Mutating a nanobody against a MerR-type helix-turn-helix domain

The target, an HTH MerR-type domain-containing protein from Microbacteriaceae: MRIGEVSRRSGVSARSLRYYEQLGLISSERESNGYRRYDDVAVERAIVIQLLFGMDFPREIVTSVLACTGDAPAEAHDALAEQLTRVREDLSARIATLTATRRSIDEFLAERAA

The starting nanobody: QVQLQESGGGLVQAGGSLRLSCAASGTDVSLNTTGWYRQAPGKEREFVATIYSSGSTNYADSVKGRFTISRDNAKNTVYLQMNSLKPEDTAVYYCAVTRLSKRSFFDYTRYWGQGTQVTVSS

In silico complex, binder last:
């Protein structure tokens, strides 16, 4: 199928699909006329890639997820789990900082109301 | 389980406006990707607009500048503001929530509403 149909089926813009292809996250075949042809797997991958980027996951995580397709060895799944653990720890640290900031704002607002 | 209820469809003259609502239950719209799709008679269902969990948005080229997707996390509801409506916008509009499978990052589940009819007369 052509990029326009992939876009319609996946809900991913053609610009984003080209970007995903440039990153090596989806694949196409060049036809003799220069057009790119995508398969049904490209639609499913585009949806997953969009979901991961929409959650602000780093490109490294997105790449690792796609490397863990059904035939991937156990080592690839273990590597992904380690990366996700580090991301979770980083997110927890950021949440703590943001929570402290929010508490400072709450205290300021409470004093103004007093 | 996950349920989506669209509302706000109807008949409107060209150049008019409508606001569609998608009320969700059984899932949190702030943690998922929510989108609007439409299907005109005899045509395949097509993408209209998406809002990601991050709040970033994406639009089909045919609706850019006229349609705005937004989210109210407190009401667990996603909206589609449709301005400058054209007869070619006539379709059944569907809300869809897409979320990653809990068992794997390789799969997703997409949940659909029953649809709401939008008819734009000239």
């Amino acid at each position: 199928m052509r990029i326009g149909e992939v876009s319609r089926r996946s809900g991913v813009s053609a610009r984003s699909l080209r970007y995903y292809e440039q990153l090596g996250l989806i694949s196409s075949e060049r036809e003799s006329n220069g057009y790119r042809r995508y398969d049904d797997v490209a639609v499913e991958r585009a949806i997953v890639i969009q979901l991961l980027f929409g959650m602000d996951f780093p490109r490294e995580i997105v790449t690792s997820v796609l490397a863990c397709t059904g035939d991937a060895p156990a080592e690839a799944h273990d590597a992904l789990a380690e990366q996700l653990t580090r991301v979770r720890e980083d997110l927890s640290a950021r949440i703590a900082t943001l929570t402290a900031t929010r508490r400072s704002i709450d205290e300021f607002l409470a004093e103004r109301a007093a | 389980q996950v349920q989506l209820q669209e509302s706000g469809g109807g008949l409107v003259q060209a150049g008019g406006s409508l606001r569609l609502s998608c009320a969700a239950s059984g899932t949190d719209v702030s943690l998922n990707t929510t989108g609007w799709y439409r299907q005109a008679p005899g045509k395949e269902r097509e993408f209209v607009a998406t809002i990601y969990s991050s709040g970033s948005t994406n639009y089909a080229d045919s609706v850019k500048g006229r349609f705005t997707i937004s989210r109210d996390n407190a009401k667990n509801t996603v909206y589609l503001q449709m301005n400058s409506l054209k007869p070619e916008d006539t379709a059944v509009y569907y809300c869809a929530v897409t979320r990653l499978s809990k068992r794997s990052f390789f799969d997703y589940t997409r949940y659909w509403g029953q649809g709401t009819q939008v008819t734009v007369s000239s």

The site ran from a target loop, G11 to S13, across a helix bearing Q50 and L51, to a hydrophobic patch around F57, V65 and L84. The nanobody's framework and CDR2 met the loop, CDR2 also reached the helix, and CDR3 covered the patch. Numbering is sequential along each chain, rather than by an antibody scheme.

All structures and binding outcomes here were computed, and none was measured. Each mutant was made from, and compared with, the leading design at that point, the parent.

1. T98I with F105V, both in CDR3, came out behind in the prediction. T98 had rested against target L51, and F105 against target F57, V65 and L84. Valine may have been too short to fill that patch, but the mutant could not be placed reliably, and neither mutation was tested alone.

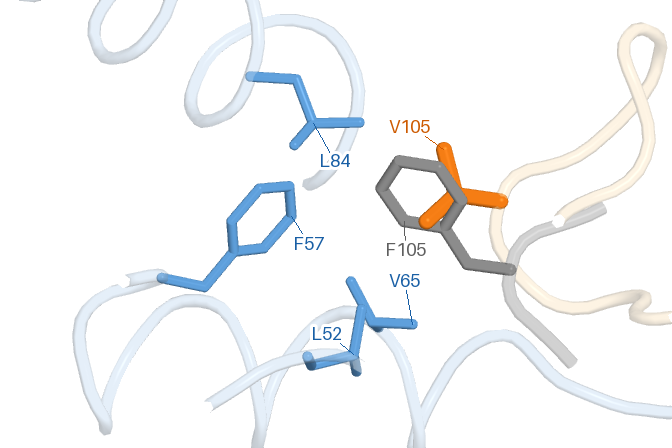
F105V beside target L52, F57, V65 and L84, with the old side chain gray, the new one orange and target residues blue. Only one of the repeated predictions is pictured each time, with dashes for its possible hydrogen bonds; a bond that most other predictions lack is treated as absent in the text.

2. N58D in CDR2 with R99E in CDR3 was expected to enhance affinity. N58 had hydrogen-bonded to the target's G11 backbone, whereas D58 bonded to target S13 and S16, whose hydroxyls are good partners for a carboxylate. R99 had only grazed target L51, and E99 made no lasting contact. That pointed toward D58, without proving it. This mutant became the parent.

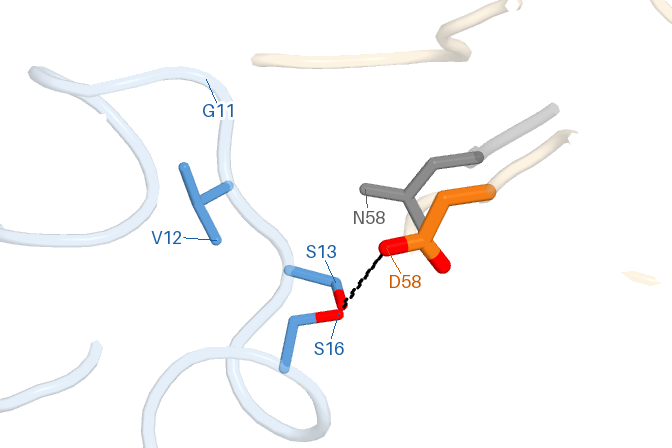
N58D with target G11, V12, S13 and S16.

3. T50K, in CDR2, was strongly disfavored by the calculation. The threonine had lightly brushed target G11 and Q50, and the lysine mutant yielded no dependable complex. Perhaps a long, charged side chain had no room there.

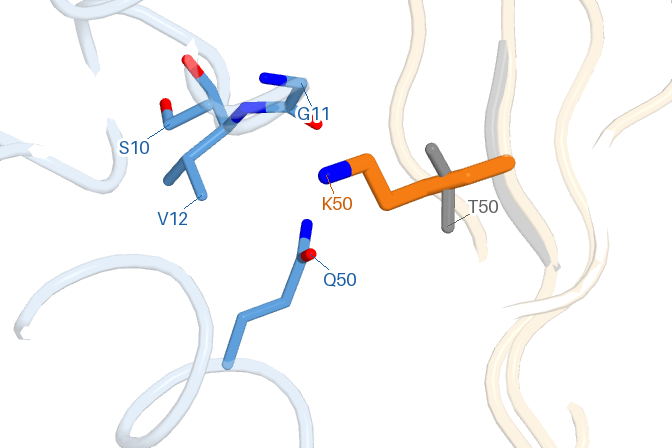
T50K laid onto the parent's pose, near target S10, G11, V12 and Q50.

4. T33N in CDR1 with S53R in CDR2 came out about level in the prediction. Asparagine lay against target L51, as threonine had. Arginine traded the serine's hydrogen bond to the target's G54 backbone for packing against G54 and M55, while nanobody S54 lost its own bonds to G54. Gains and losses may have canceled, and the parent stayed.

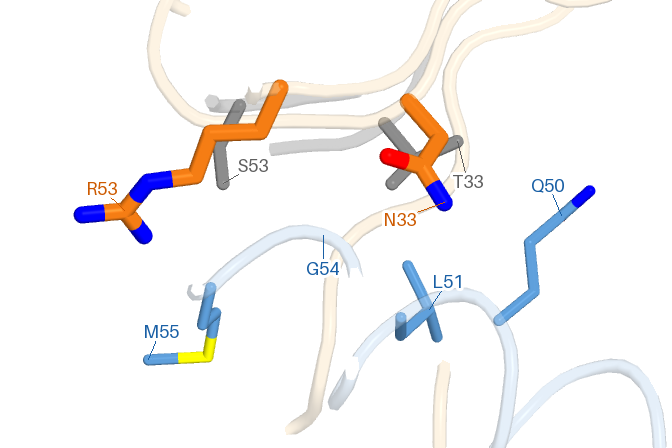
S53R and T33N with target Q50, L51, G54 and M55.

5. T33N with F106L in CDR3 was expected to leave affinity about unchanged. N33 again met target L51. Leucine kept the phenylalanine's contacts with target V65 and T69 and added L66, suggesting that this surface did not require an aromatic ring. Neither mutation was kept.

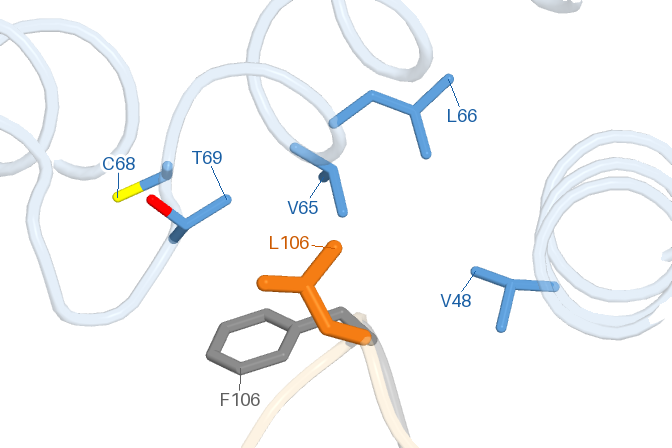
F106L among target V48, V65, L66, C68 and T69.

6. The calculation favored Y52R, in CDR2. Like tyrosine, arginine hydrogen-bonded to target Q50 and lay against Q50 and G54, so its own contacts did not explain the gain. Elsewhere, nanobody F47 gained a main-chain bond to target R8, and D58 a bond to the target's S13 backbone, although T33 and S54 lost contacts. The nanobody may have settled better against the loop. R52 was carried forward.

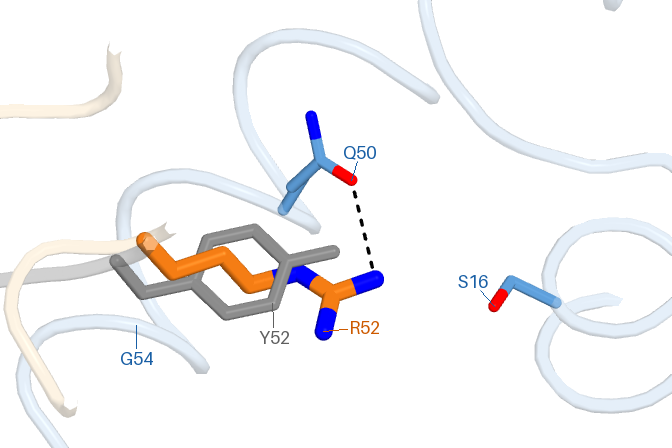
Y52R with target S16, Q50 and G54.

7. T50I was expected to reduce affinity sharply. In this parent, T50 hydrogen-bonded to the target's G11 backbone. Isoleucine, which has no hydroxyl, leaned on target Q50 instead, and nanobody F47, S54 and D58 lost bonds to the target backbone. Together with T50K, this suggested a need for a small polar side chain.

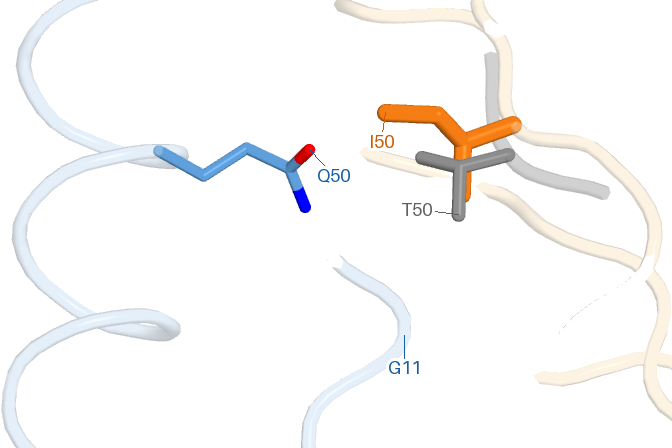
T50I with target G11 and Q50.

8. S53R with D58N fell far behind in the prediction. R53 gave up the serine's backbone bond and only skimmed target G54 and M55. N58 lost the bonds to target S13 and S16 and returned to the G11 backbone, while nanobody T50 lost its bond there. Since S53R had been tolerated alongside T33N, losing the aspartate was the likelier cause.

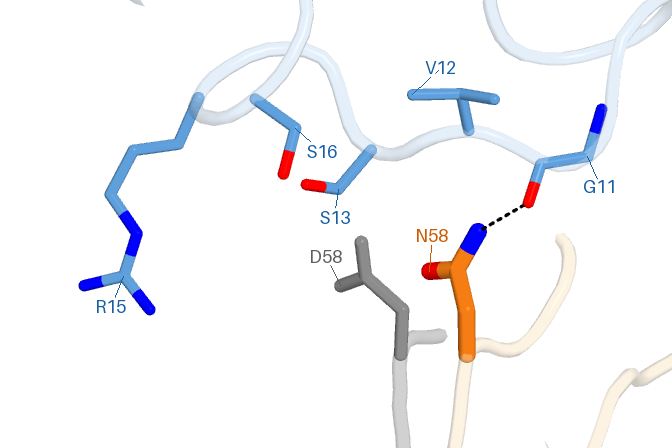
D58N with target G11, V12, S13, R15 and S16.

9. D58Y was heavily disfavored by the calculation. Tyrosine hydrogen-bonded to target S7 and spread over G11, V12 and S13, but the bonds to S13 and S16 disappeared, as did contacts from nanobody Y37 and F47. This single mutation supported the idea that the serines were better served by a compact carboxylate.

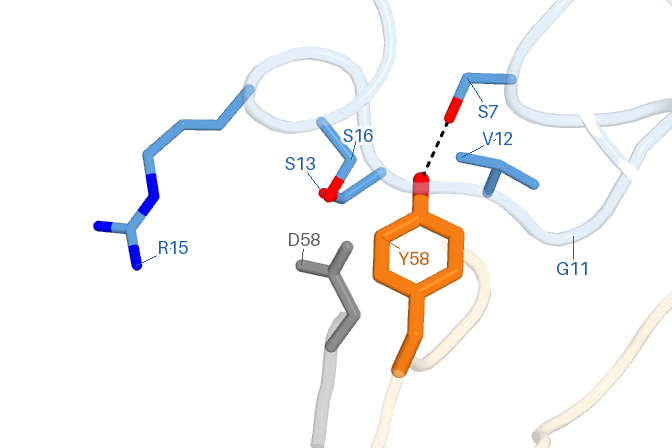
D58Y with target S7, G11, V12, S13, R15 and S16.

10. R52T with S53R came out ahead in the prediction. T52 remained against target Q50 and G54 without the arginine's hydrogen bond. R53 left the target's G54 backbone to lie against M55, and nanobody S54 regained a bond to that backbone. A smaller residue at 52 may have helped accommodate arginine next door, though the credit could not be divided. Both mutations entered the parent.

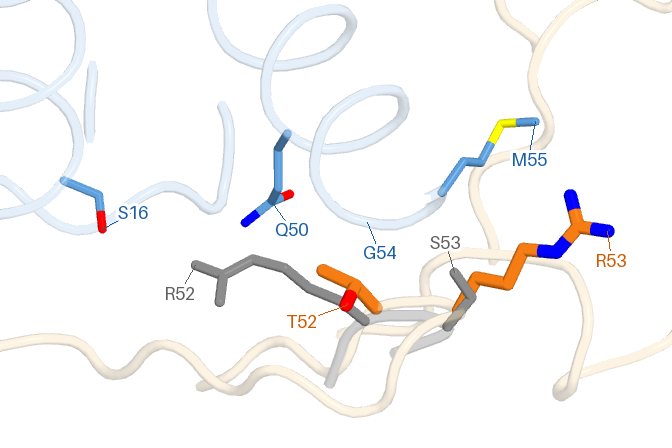
R52T and S53R with target S16, Q50, G54 and M55.

11. T33Y with R53S was expected to reduce affinity greatly. Where threonine had hardly reached target Q50 and L51, tyrosine touched both and bonded to Q50. S53 exchanged target M55 for the old G54 backbone bond. Meanwhile, nanobody T50 and R110 lost their bonds to the target's G11 and R9 backbones. The ring may have crowded the interface, but its effect was not separated from the loss of arginine.

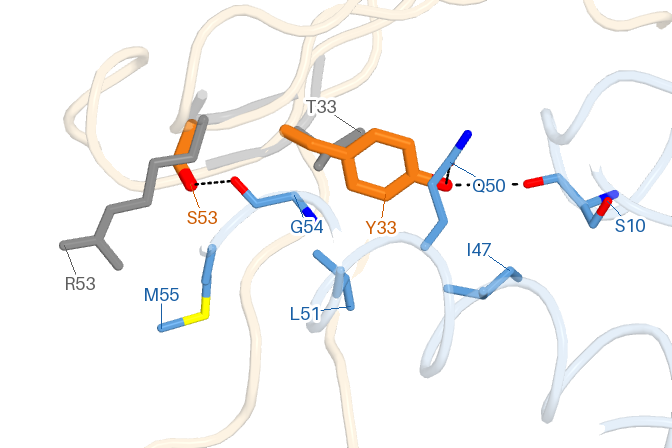
T33Y and R53S with target S10, I47, Q50, L51, G54 and M55.

12. The calculation strongly disfavored T50D with L100F in CDR3. T50 had bonded to the target's G11 backbone and L100 had rested on target L51, but the mutant's position was too uncertain to assign contacts. Aspartate normally cannot donate a hydrogen bond as threonine does, and phenylalanine adds bulk, so either could have been responsible.

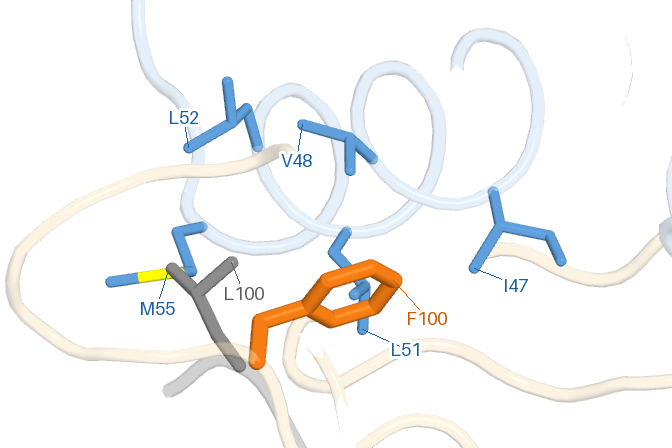
L100F laid onto the parent's pose, near target I47, V48, L51, L52 and M55.

13. R53Y came out behind in the prediction. Tyrosine lay against target M55 just as arginine had, while nanobody S54 lost its packing against target G54 and Y108 gained contact with target L51. A rigid ring may have fitted less well than a flexible chain, but the contacts offered no clear explanation.

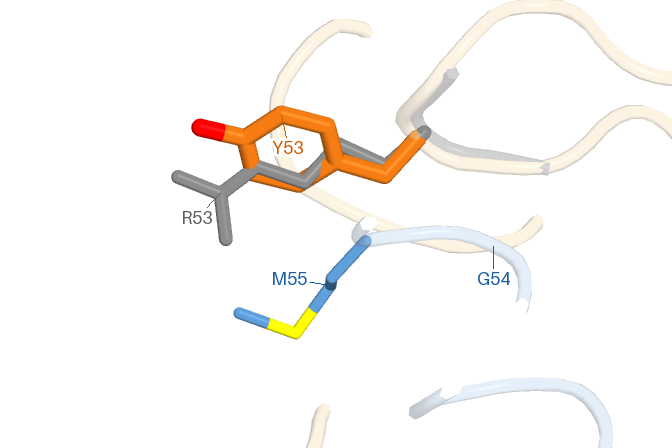
R53Y with target G54 and M55.

14. S54K in CDR2 with F106V was about neutral in the calculation. Lysine kept the main-chain bond to target G54 and replaced the serine's side-chain bond with a salt bridge to target D56. Valine still touched target V65, C68 and T69, again suggesting latitude in size at 106. The parent was retained.

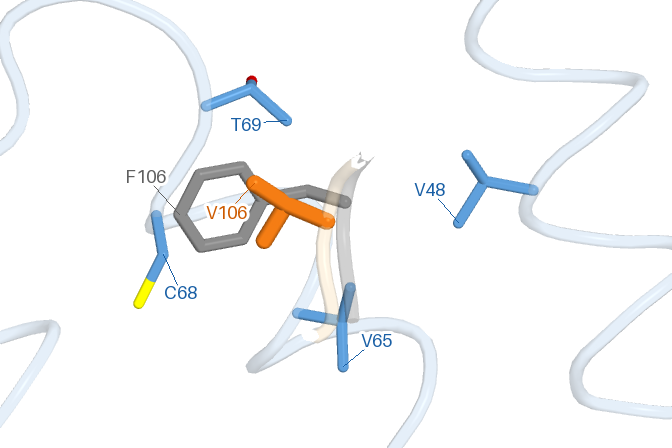
F106V with target V48, V65, C68 and T69.

15. With Y108L and R110L, both in CDR3, expected affinity was greatly reduced. Y108 had hydrogen-bonded to target E44, and R110 to the target's R9 and S10 backbones. The nanobody moved, putting L108 near target V48, L52 and V65 and L110 against target E44, I47 and V48, and framework contacts with target R8 and G11 were lost. The polar side chains had probably helped fix its orientation.

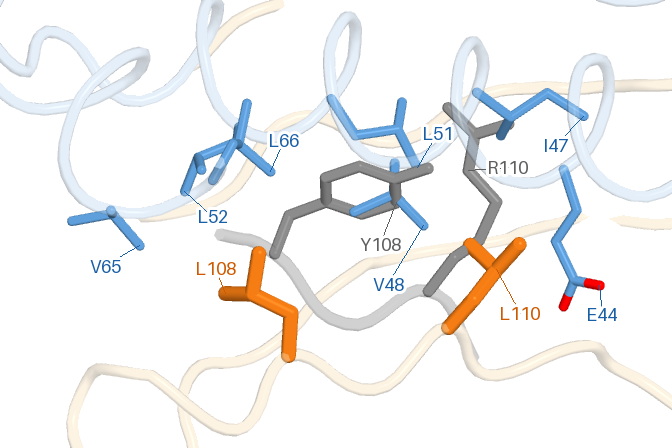
Y108L and R110L, with the parent laid onto the new pose, near target E44, I47, V48, L51, L52, V65 and L66.

16. S54Y with F105Y finished far behind in the prediction. Y54 lost the serine's bonds to target G54 and scarcely reached it. F105 had nestled among target L52, F57, V65 and L84, whereas Y105 retained only L84. A hydroxyl plausibly suited that oily patch poorly, although either tyrosine could have caused the drop.

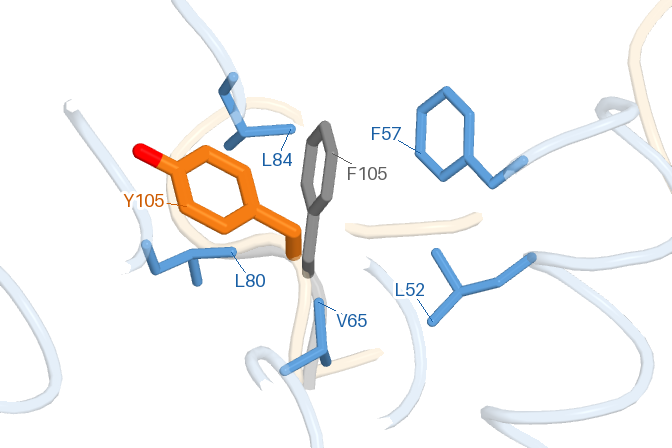
F105Y with target L52, F57, V65, L80 and L84.

The best design was mutant 10, carrying Y52T, S53R, N58D and R99E. It came out far ahead of the start in the prediction, with a confidently modeled interface.

The final nanobody: QVQLQESGGGLVQAGGSLRLSCAASGTDVSLNTTGWYRQAPGKEREFVATITRSGSTDYADSVKGRFTISRDNAKNTVYLQMNSLKPEDTAVYYCAVTELSKRSFFDYTRYWGQGTQVTVSS

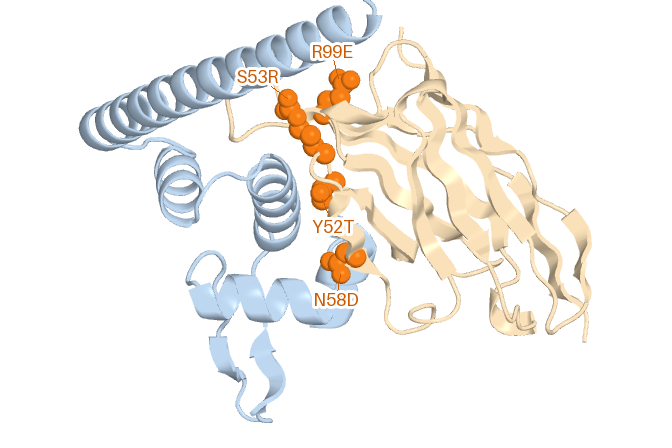
The whole final complex, with the target pale blue, the nanobody pale orange and side chains that differ from the start as orange spheres.

So what did this target want? At its loop, the predictions favored precise polar contacts: aspartate at nanobody position 58 for target S13 and S16, and threonine at 50 for the G11 backbone, supported by framework F47. Near target G54 and M55, they favored nanobody T52 paired with R53, with serine or lysine at 54.

Across the hydrophobic surface, the predictions favored keeping nanobody T98 and L100 against target L51 and phenylalanine at 105, with polar Y108 and R110 alongside. Smaller hydrophobic residues at 106 appeared tolerable. The clearest things to avoid were lysine or isoleucine at 50, tyrosine at 53 or 58, and replacing both polar CDR3 anchors with leucine.